The binder covers a largely nonpolar patch on phosphinothricin N-acetyltransferase from Bacillota, formed by a short helix and the proline-bearing loop that leads into it. Around this patch lie further helices, loops and strand residues that offer polar and charged groups.

Target sequence: MEFRLAKKSDAKRLLEIYKPYVEKTAITFEYEVPTIAEFEKRIEKIGSRYPYIVAIENDKIIGYAYAGAYRERAAYDWVVELSIYLDENERQHGAGSALYQKLLTALSALNYQRAYACITYPNPASVAFHKKFGFEQIGLFPKAGYKFEQWYGIVWLERSLQTTDKVSEIKLLTDLSENELEKILAN

Starting binder, an 89-residue minibinder: GLLSSAEFNAAFNAAYRAFYFAAQQGDEELYDERLDALVKLFKDNGYTAEDKGDYVEFSDYLDGDPDDPWRFKVRLYRNGSIDVEVEEQ

Computed backbone of the complex, before any changes:
Amino acid sequence: MEFRLAKKSDAKRLLEIYKPYVEKTAITFEYEVPTIAEFEKRIEKIGSRYPYIVAIENDKIIGYAYAGAYRERAAYDWVVELSIYLDENERQHGAGSALYQKLLTALSALNYQRAYACITYPNPASVAFHKKFGFEQIGLFPKAGYKFEQWYGIVWLERSLQTTDKVSEIKLLTDLSENELEKILAN
Amino acid sequence: GLLSSAEFNAAFNAAYRAFYFAAQQGDEELYDERLDALVKLFKDNGYTAEDKGDYVEFSDYLDGDPDDPWRFKVRLYRNGSIDVEVEEQ
């Protein structure tokens, strides 16, 4: 199993992974599957600033994880929101855990302070997965999104990415040396 | 294994909503029927299930990987609430 940063050319394959979650579930509150061109723009925008990592098995992407801005105002800059999607048709031992371990390590190295996960309620598997990575539930919004003619809640989970509350200047993804990045993705 | 497939997530959501409704109604027969359906869904997807009296506990390896030392437990209480725990073996 191999890991690398996402490329714009991955958009079609990432959409194949994402599509069933959009069409069949409220795991994402999107109503319609984005176009390839729209998803390329998301990969480029997010990936220019944040780690956006793909997992590859047998020359095929089988999952991806990324961080994004929690909110736009400058006071939020040290806080990220995480997302992960796995190919539902691939039996993947440890792919999700490996993606998140690498993502969290990279975010800590970039001086981010806190990570949030926003999980549609109920989703006990996703909650358990995040708790394994040190997240704790900090809130439940009982009616947050409307899809499939019904209301869904969300739970917010959170963890620290640092051992102290003293902030350092956020590094650009390009400020990581190639050796640092290779070490994070190889492990 | 892990409850990550879109098809399984959708089936779980529907079965849980039906169970939650039954748990609020006080109809013992409906409750048992909806609990049995939810238990069957979990077992068909590789979970073990254990009745603990006040709740049913479903467990499996995290990420569906038996070499991962982590297991998770989903506790479904009689009142319809869910508690989620993880433990390292």

The binder's first helix runs past the target's Tyr21, Ile27, Pro122 and Gln150, while its sheet and an adjoining loop cover the target's helix from Pro124 to Lys132. Every structure and every effect on binding described here is computed, and none is measured. Each mutant is built on the running best, initially the starting design, and all replacements are in the binder.

## Mutant 1: positions 63, 82 and 84

The replacements are Asp63 to Trp, Ile82 to Val and Val84 to Tyr. Loop residue Asp63 hydrogen-bonds to the target's Ser97. On the fourth strand, Ile82 touches the target's Pro122, and Val84 lies against its Pro124, Val127 and Ala128.

This mutant should bind far less avidly than the running best. No reliable bound arrangement emerges, so there are no new contacts to inspect. Two large aromatic side chains may crowd the interface, but the three effects cannot be separated.

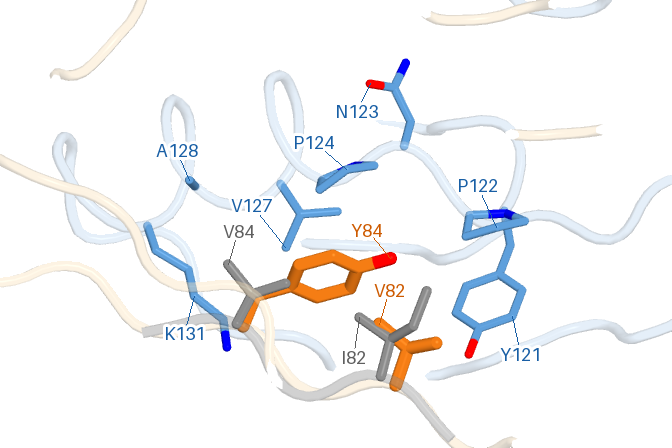
Val84 to Tyr and Ile82 to Val near the target's Pro122, Pro124 and Ala128, with old side chains gray, new ones orange and target residues blue. These views use one predicted model apiece and draw its polar contacts as dashes; some don't hold up in repeat predictions, and the text doesn't count them.

## Mutant 2: positions 46, 51 and 62

Here Gly46 goes to Asp, Asp51 to Gly and Leu62 to Ile. The first two have no lasting contact with the target, while loop residue Leu62 rests on its Ala128, Phe129 and Lys132.

The predicted interaction benefits greatly, and this mutant becomes the running best. Ile62 keeps the same partners, and positions 46 and 51 stay out of contact. The binder's Phe58 now reaches the target's Pro124, and its Ile82 meets the target's Tyr121. The sheet may sit more snugly, though no single replacement can be credited.

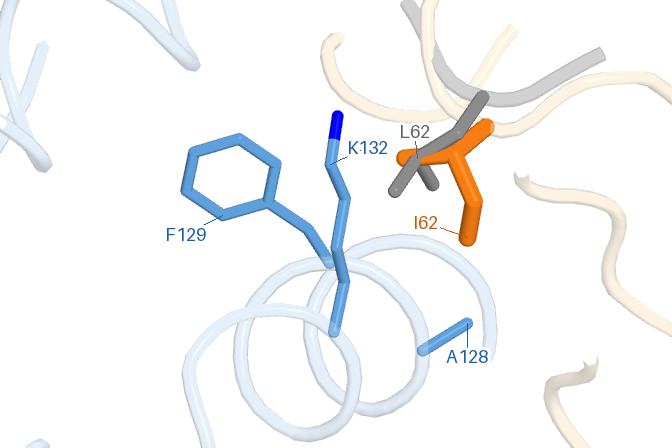
Leu62 to Ile beside the target's Ala128, Phe129 and Lys132.

## Mutant 3: positions 72 and 82

Phe72 to Gln changes a third-strand residue touching the target's Ala128, and Ile82 to Met changes one touching its Tyr121.

Computationally, this mutant binds comparably to the running best, which stays in place. Gln72 still meets Ala128, while Met82 adds the target's Pro124 and a backbone hydrogen bond to Tyr121. Either both positions are tolerant or a gain offsets a loss.

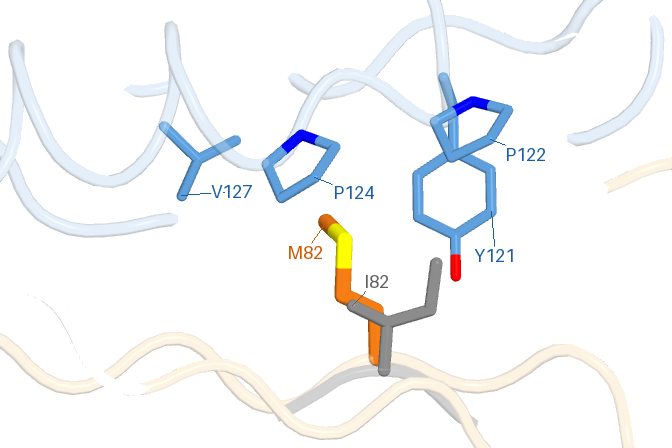
Ile82 to Met near the target's Tyr121 and Pro124.

## Mutant 4: positions 6 and 9

Ala6 to Gln and Asn9 to Gln both fall in the first helix. Ala6 nestles against the target's Pro20, Tyr21 and Lys24, with a backbone hydrogen bond to its Glu88. Asn9 touches the target's Thr25 and Ile27.

The model suggests lower affinity than before. Gln6 gains a hydrogen bond to Tyr21 but loses Lys24 and the backbone bond, and Gln9 keeps only Ile27. The longer side chains may fit poorly where the helix approaches the target so closely.

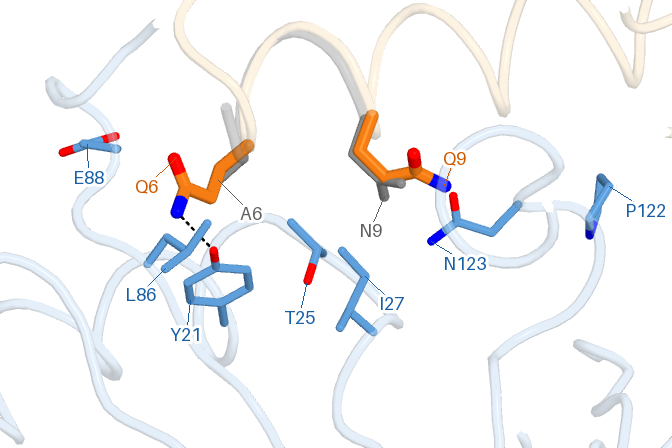
Ala6 to Gln and Asn9 to Gln near the target's Tyr21, Thr25, Ile27 and Glu88.

## Mutant 5: positions 19 and 62

Phe19 to Val alters a helix residue with no regular target contact. Ile62 to Trp alters the one on the target's Ala128, Phe129 and Lys132.

The upshot is weaker predicted binding. Trp62 keeps those partners, but the binder's Asp63 and Gly64 lose their hydrogen bonds to the target's Ser97 and His93. The bulky ring may displace the loop, and shrinking residue 19 could also loosen the binder's own packing.

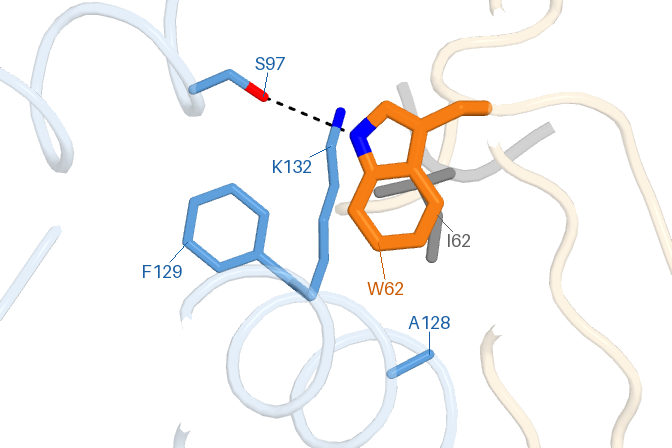
Ile62 to Trp among the target's Ser97, Ala128, Phe129 and Lys132.

## Mutant 6: positions 9 and 13

Next come Asn9 to Asp and Asn13 to Phe, a helical turn apart. Asn9 touches the target's Thr25 and Ile27, whereas Asn13 only grazes its Pro122 and Tyr152.

This mutant should bind more avidly, and it becomes the running best. Asp9 keeps Ile27, and Phe13 settles against the target's Ile27, Thr120, Pro122 and Tyr152. The binder's Ser4 and Ser5 now hydrogen-bond to the target's Glu88, while its Ala6 loses that bond. An aromatic ring filling an underused, mostly nonpolar space is a plausible reason, although Asp9 may contribute.

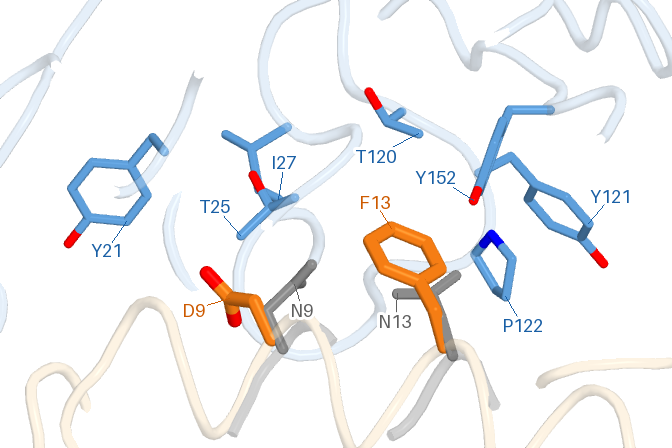
Asn13 to Phe and Asn9 to Asp near the target's Ile27, Thr120, Pro122 and Tyr152.

## Mutant 7: positions 42 and 73

Phe42 to Met lies in the second helix and Lys73 to Arg in the third strand. Neither original residue holds a contact with the target.

The predicted interaction is essentially unaffected, and the running best stands. The new residues also stay clear of the target, which probably explains the result. An added contact between the binder's Phe72 and the target's Ala125 brings no evident benefit.

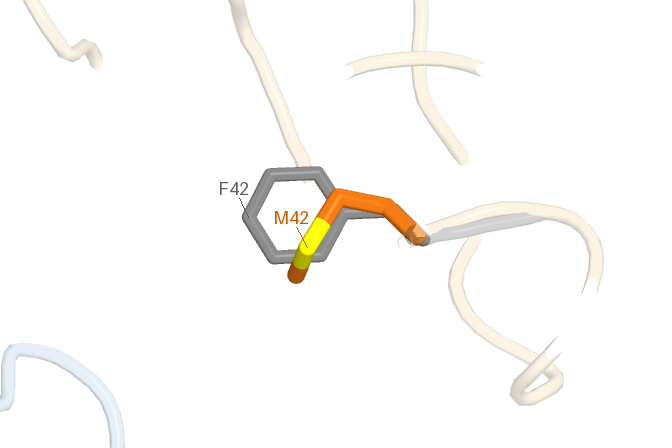
Phe42 to Met, with no target residue near enough to draw.

## Mutant 8: positions 10 and 63

Ala10 to Glu changes a helix residue that brushes the target's Lys24 and Thr25. Asp63 to Trp removes a carboxylate that hydrogen-bonds to the target's Ser97, including its backbone.

In the computed complex, this mutant binds unfavorably compared with the running best. Glu10 hardly reaches Lys24. Trp63 lies on the target's Leu86, Gly96 and Phe129, and the binder's Asp68 takes up a bond to Ser97. These substitutes may not repay the loss of a well-placed hydrogen-bond acceptor.

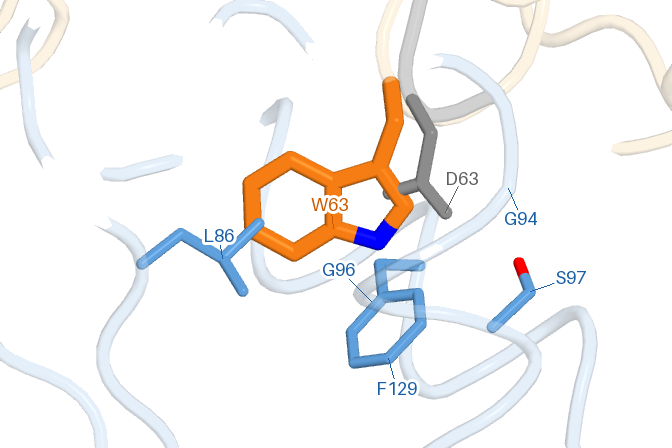
Asp63 to Trp near the target's Leu86, Gly96, Ser97 and Phe129.

## Mutant 9: positions 42, 73 and 81

Phe42 to Met and Lys73 to Arg return, joined by Ser81 to Lys on the fourth strand. None of the three sites engages the target consistently.

The model leaves affinity about where it was, so nothing is carried forward. All three new side chains remain out of contact. Adding the lysine appears neutral, presumably because it lies outside the interface.

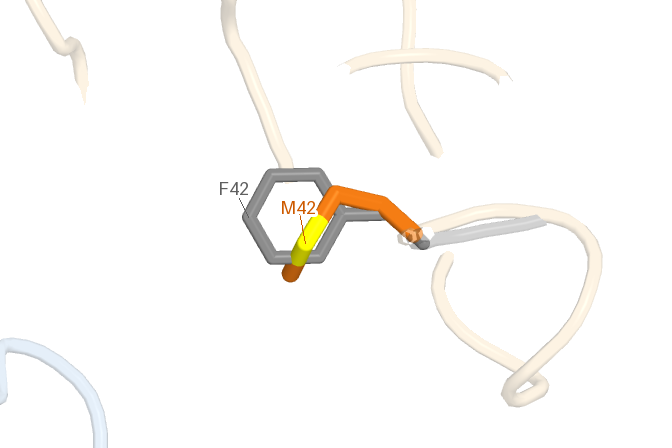
Phe42 to Met, shown with no target residue in range.

## Mutant 10: positions 9 and 17

Asp9 to Asn restores the original residue beside the target's Ile27. Arg17 to Gln shortens a helix side chain that lies along the target's Gln150 and hydrogen-bonds to it.

This variant is expected to bind the target less well. Asn9 keeps Ile27, but Gln17 scarcely reaches Gln150, and the binder's Ser4 and Ser5 lose their bonds to the target's Glu88. Arginine's reach may matter, though the reversal at position 9 could share the blame.

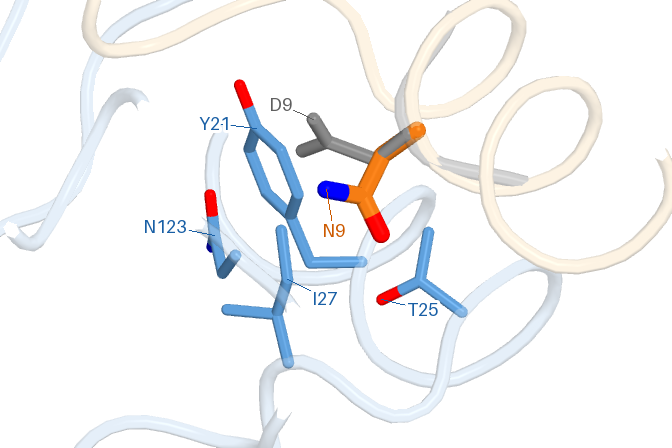
Asp9 to Asn near the target's Tyr21, Thr25 and Ile27.

## Mutant 11: positions 58 and 62

Phe58 to Val affects the second-strand ring on the target's Pro124. Ile62 to Asp puts a charge against the target's Ala128, Phe129 and Lys132.

This mutant should bind much less avidly than the running best. Neither new residue maintains a target contact. Valine is probably too short to reach the proline, and aspartate is poorly suited to burial on a nonpolar patch, even with a lysine nearby.

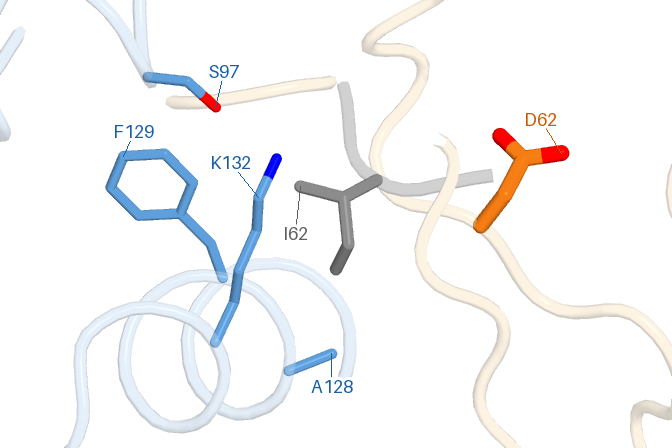
Ile62 to Asp near the target's Ala128, Phe129 and Lys132.

## Mutant 12: positions 6 and 84

The replacements are Ala6 to Glu and Val84 to Phe. Ala6 sits against the target's Pro20, Tyr21 and Glu88. Val84 touches its Pro124, Val127, Ala128 and Lys131, with a backbone hydrogen bond to the last.

The predicted interaction suffers severely, and the model cannot place the binder with confidence. Both replacements enlarge a closely surrounded residue, so crowding is a reasonable guess. Glu6 might also be repelled by the target's Glu88.

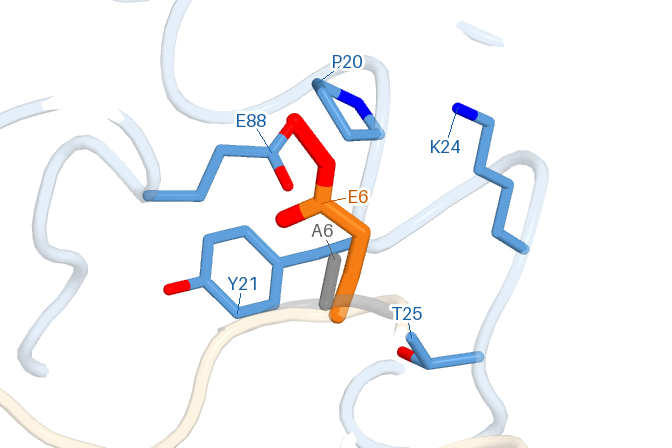
Ala6 to Glu near the target's Pro20, Tyr21 and Glu88.

## Mutant 13: positions 7, 58 and 76

This mutant combines Glu7 to Ala, Phe58 to Arg and Leu76 to Tyr. Glu7 grazes the target's Lys24 and Glu88. Phe58 rests on the target's Pro124, which third-strand Leu76 only brushes.

Computationally, it binds very unfavorably compared with the running best. Ala7 remains marginal, Arg58 makes only glancing contact with the target's Pro124 and Ala125, and Tyr76 leans on Pro124. Aromatic rings stack well on proline, but the new tyrosine apparently cannot make up for the other changes, including the lost phenylalanine.

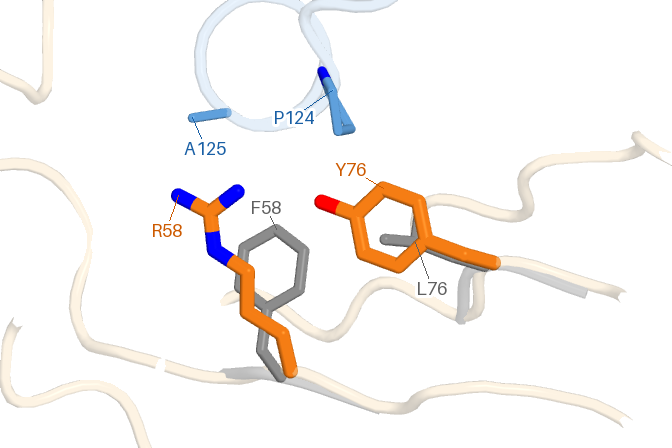
Phe58 to Arg and Leu76 to Tyr beside the target's Pro124 and Ala125.

## Mutant 14: positions 6, 17 and 84

Ala6 to Glu is joined by Arg17 to Glu and Val84 to Leu. The old residues touch, respectively, the target's Pro20, Tyr21 and Glu88; its Gln150; and its helix from Pro124 to Lys131.

The model puts affinity far lower than before. Glu6 keeps the same neighbors, Glu17 loses the hydrogen bond to Gln150, and Leu84 gives up Pro124 and the backbone bond to Lys131. Even leucine may fit less well than valine, but any of the three could be costly.

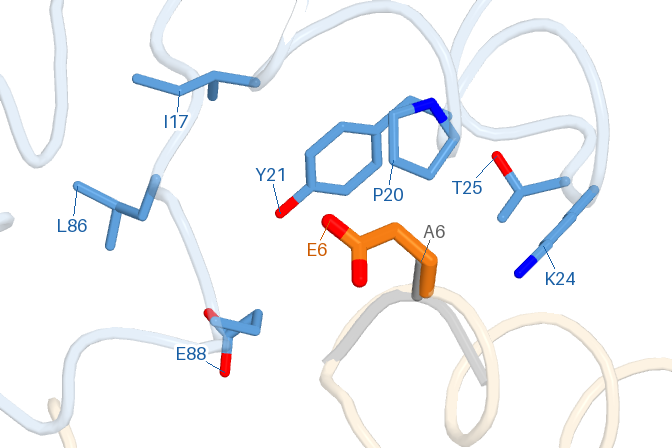
Ala6 to Glu among the target's Pro20, Tyr21, Lys24 and Glu88.

## Mutant 15: positions 6, 58 and 86

Here Ala6 goes to Ile, Phe58 to Val and Val86 to Phe. Ala6 meets the target's Pro20, Tyr21 and Glu88, Phe58 its Pro124, and fourth-strand Val86 its Ala128 and Lys131.

The result is much weaker predicted binding, with no dependable placement of the binder. All three replacements are nonpolar, which suggests a problem of shape: two residues grow at close contacts while a third loses its ring.

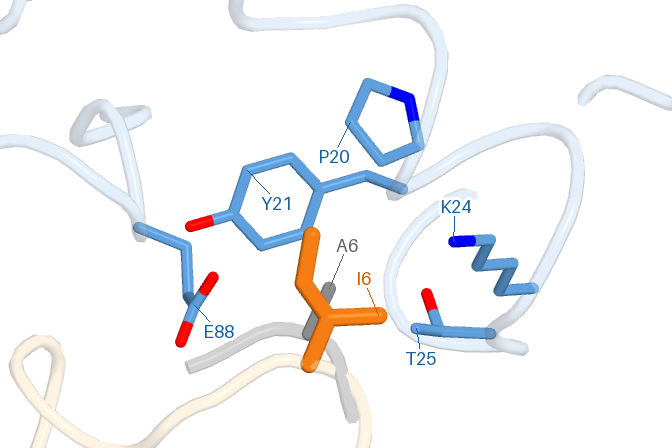
Ala6 to Ile near the target's Pro20, Tyr21 and Glu88.

## Mutant 16: positions 10 and 17

Ala10 to Pro and Arg17 to Phe both alter the first helix. Ala10 lightly touches the target's Lys24 and Thr25, and Arg17 hydrogen-bonds to its Gln150.

This mutant should bind far less avidly than the running best. The binder shifts on the target, with Pro10 against Lys24 and Thr25, and Phe17 against Gln150 and the target's Tyr152. Proline probably distorts the helix, and phenylalanine cannot supply arginine's hydrogen bond.

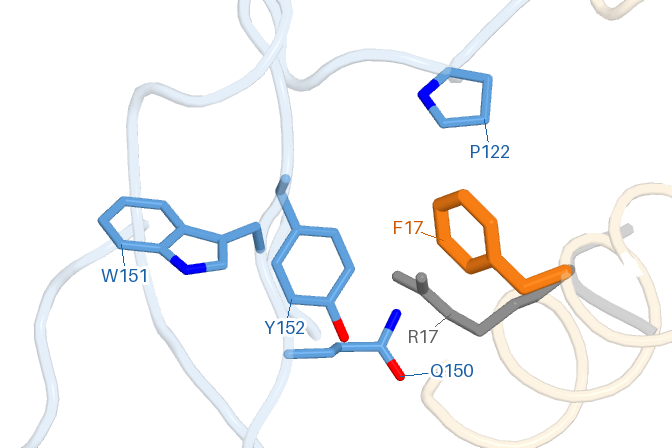
Arg17 to Phe near the target's Gln150 and Tyr152.

## Mutant 17: positions 5 and 63

Ser5 to Tyr changes a residue at the start of the first helix whose backbone bonds to that of the target's Glu88. Asp63 to His changes the hydrogen-bonding partner of the target's Ser97.

The predicted interaction suffers greatly. Tyr5 keeps the backbone bond and adds the target's Leu86 and Arg91. His63 touches the target's Gly96 and Phe129 but, like tryptophan earlier, makes no bond to Ser97. That loss is a likely contributor, although the tyrosine's share is unknown.

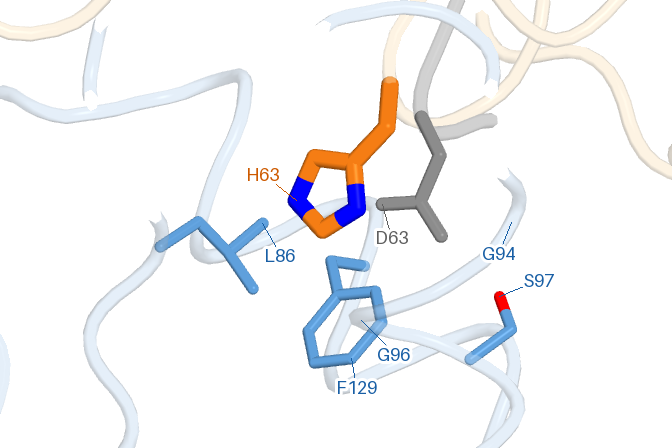
Asp63 to His near the target's Gly96, Ser97 and Phe129.

## Mutant 18: positions 17 and 65

Arg17 to Ser trims the side chain bonded to the target's Gln150, and Asp65 to Gln changes a loop residue resting on the target's His93.

By computation, this mutant binds much less favorably than the running best. Ser17 falls out of contact, while Gln65 keeps His93 and adds the target's Gly94. Losing the arginine is the more visible cause and agrees with the other mutants at position 17.

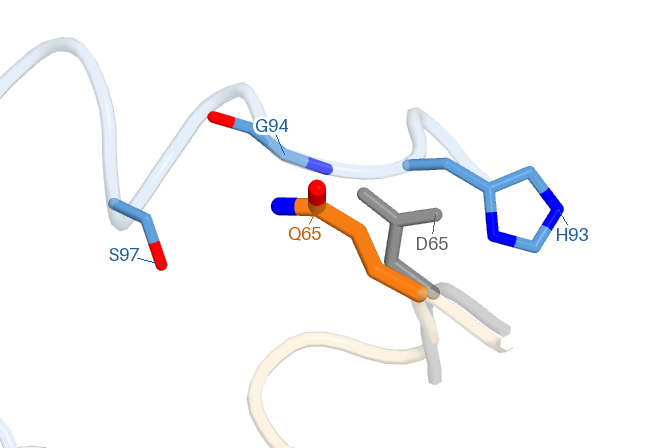
Asp65 to Gln near the target's His93, Gly94 and Ser97.

## What the target wants from a binder

The best design overall is mutant 6, which has a confidently modelled interface and is predicted to bind far better than the start. It carries Asn9 to Asp, Asn13 to Phe, Gly46 to Asp, Asp51 to Gly and Leu62 to Ile.

Final sequence: GLLSSAEFDAAFFAAYRAFYFAAQQGDEELYDERLDALVKLFKDNDYTAEGKGDYVEFSDYIDGDPDDPWRFKVRLYRNGSIDVEVEEQ

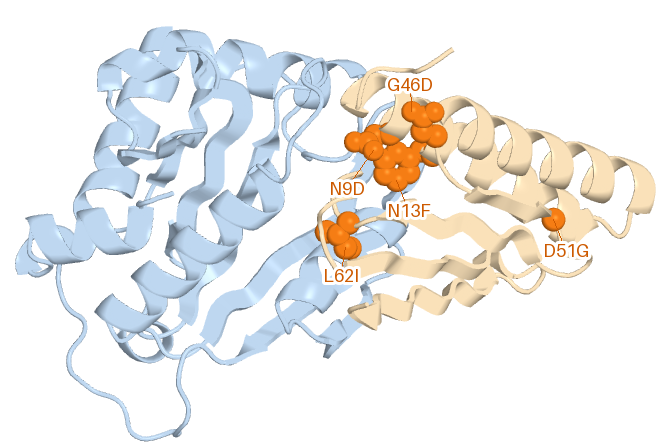
The whole final complex, with the target pale blue, the binder pale orange and side chains that differ from the start as orange spheres.

The predictions favor a well-fitted nonpolar center. The binder's Phe12, Phe13 and Tyr16 gather around the target's Pro122, and its Phe58 covers the target's Pro124. A medium-sized aliphatic residue at binder position 62 suits the target's Ala128 and Phe129. Small side chains are favored at the close approaches, with alanine at binder position 6 and valine at 84 and, on thinner evidence, 86.

At the rim, they favor keeping the binder's Arg17 for the target's Gln150 and its Asp63 for the target's Ser97. The binder's Ser4 and Ser5 also bond to the target's Glu88, and its Asp68 forms a salt bridge with the target's Lys132, though these links are not tested in isolation.

The predictions disfavor bulk at binder positions 6 and 84, charge at 58 or 62, proline within the first helix, and trading the rim hydrogen bonds for ring contacts. Because replacements come in groups, these preferences are inferences, strongest where different mutants agree, as they do at binder positions 6, 17, 58, 63 and 84.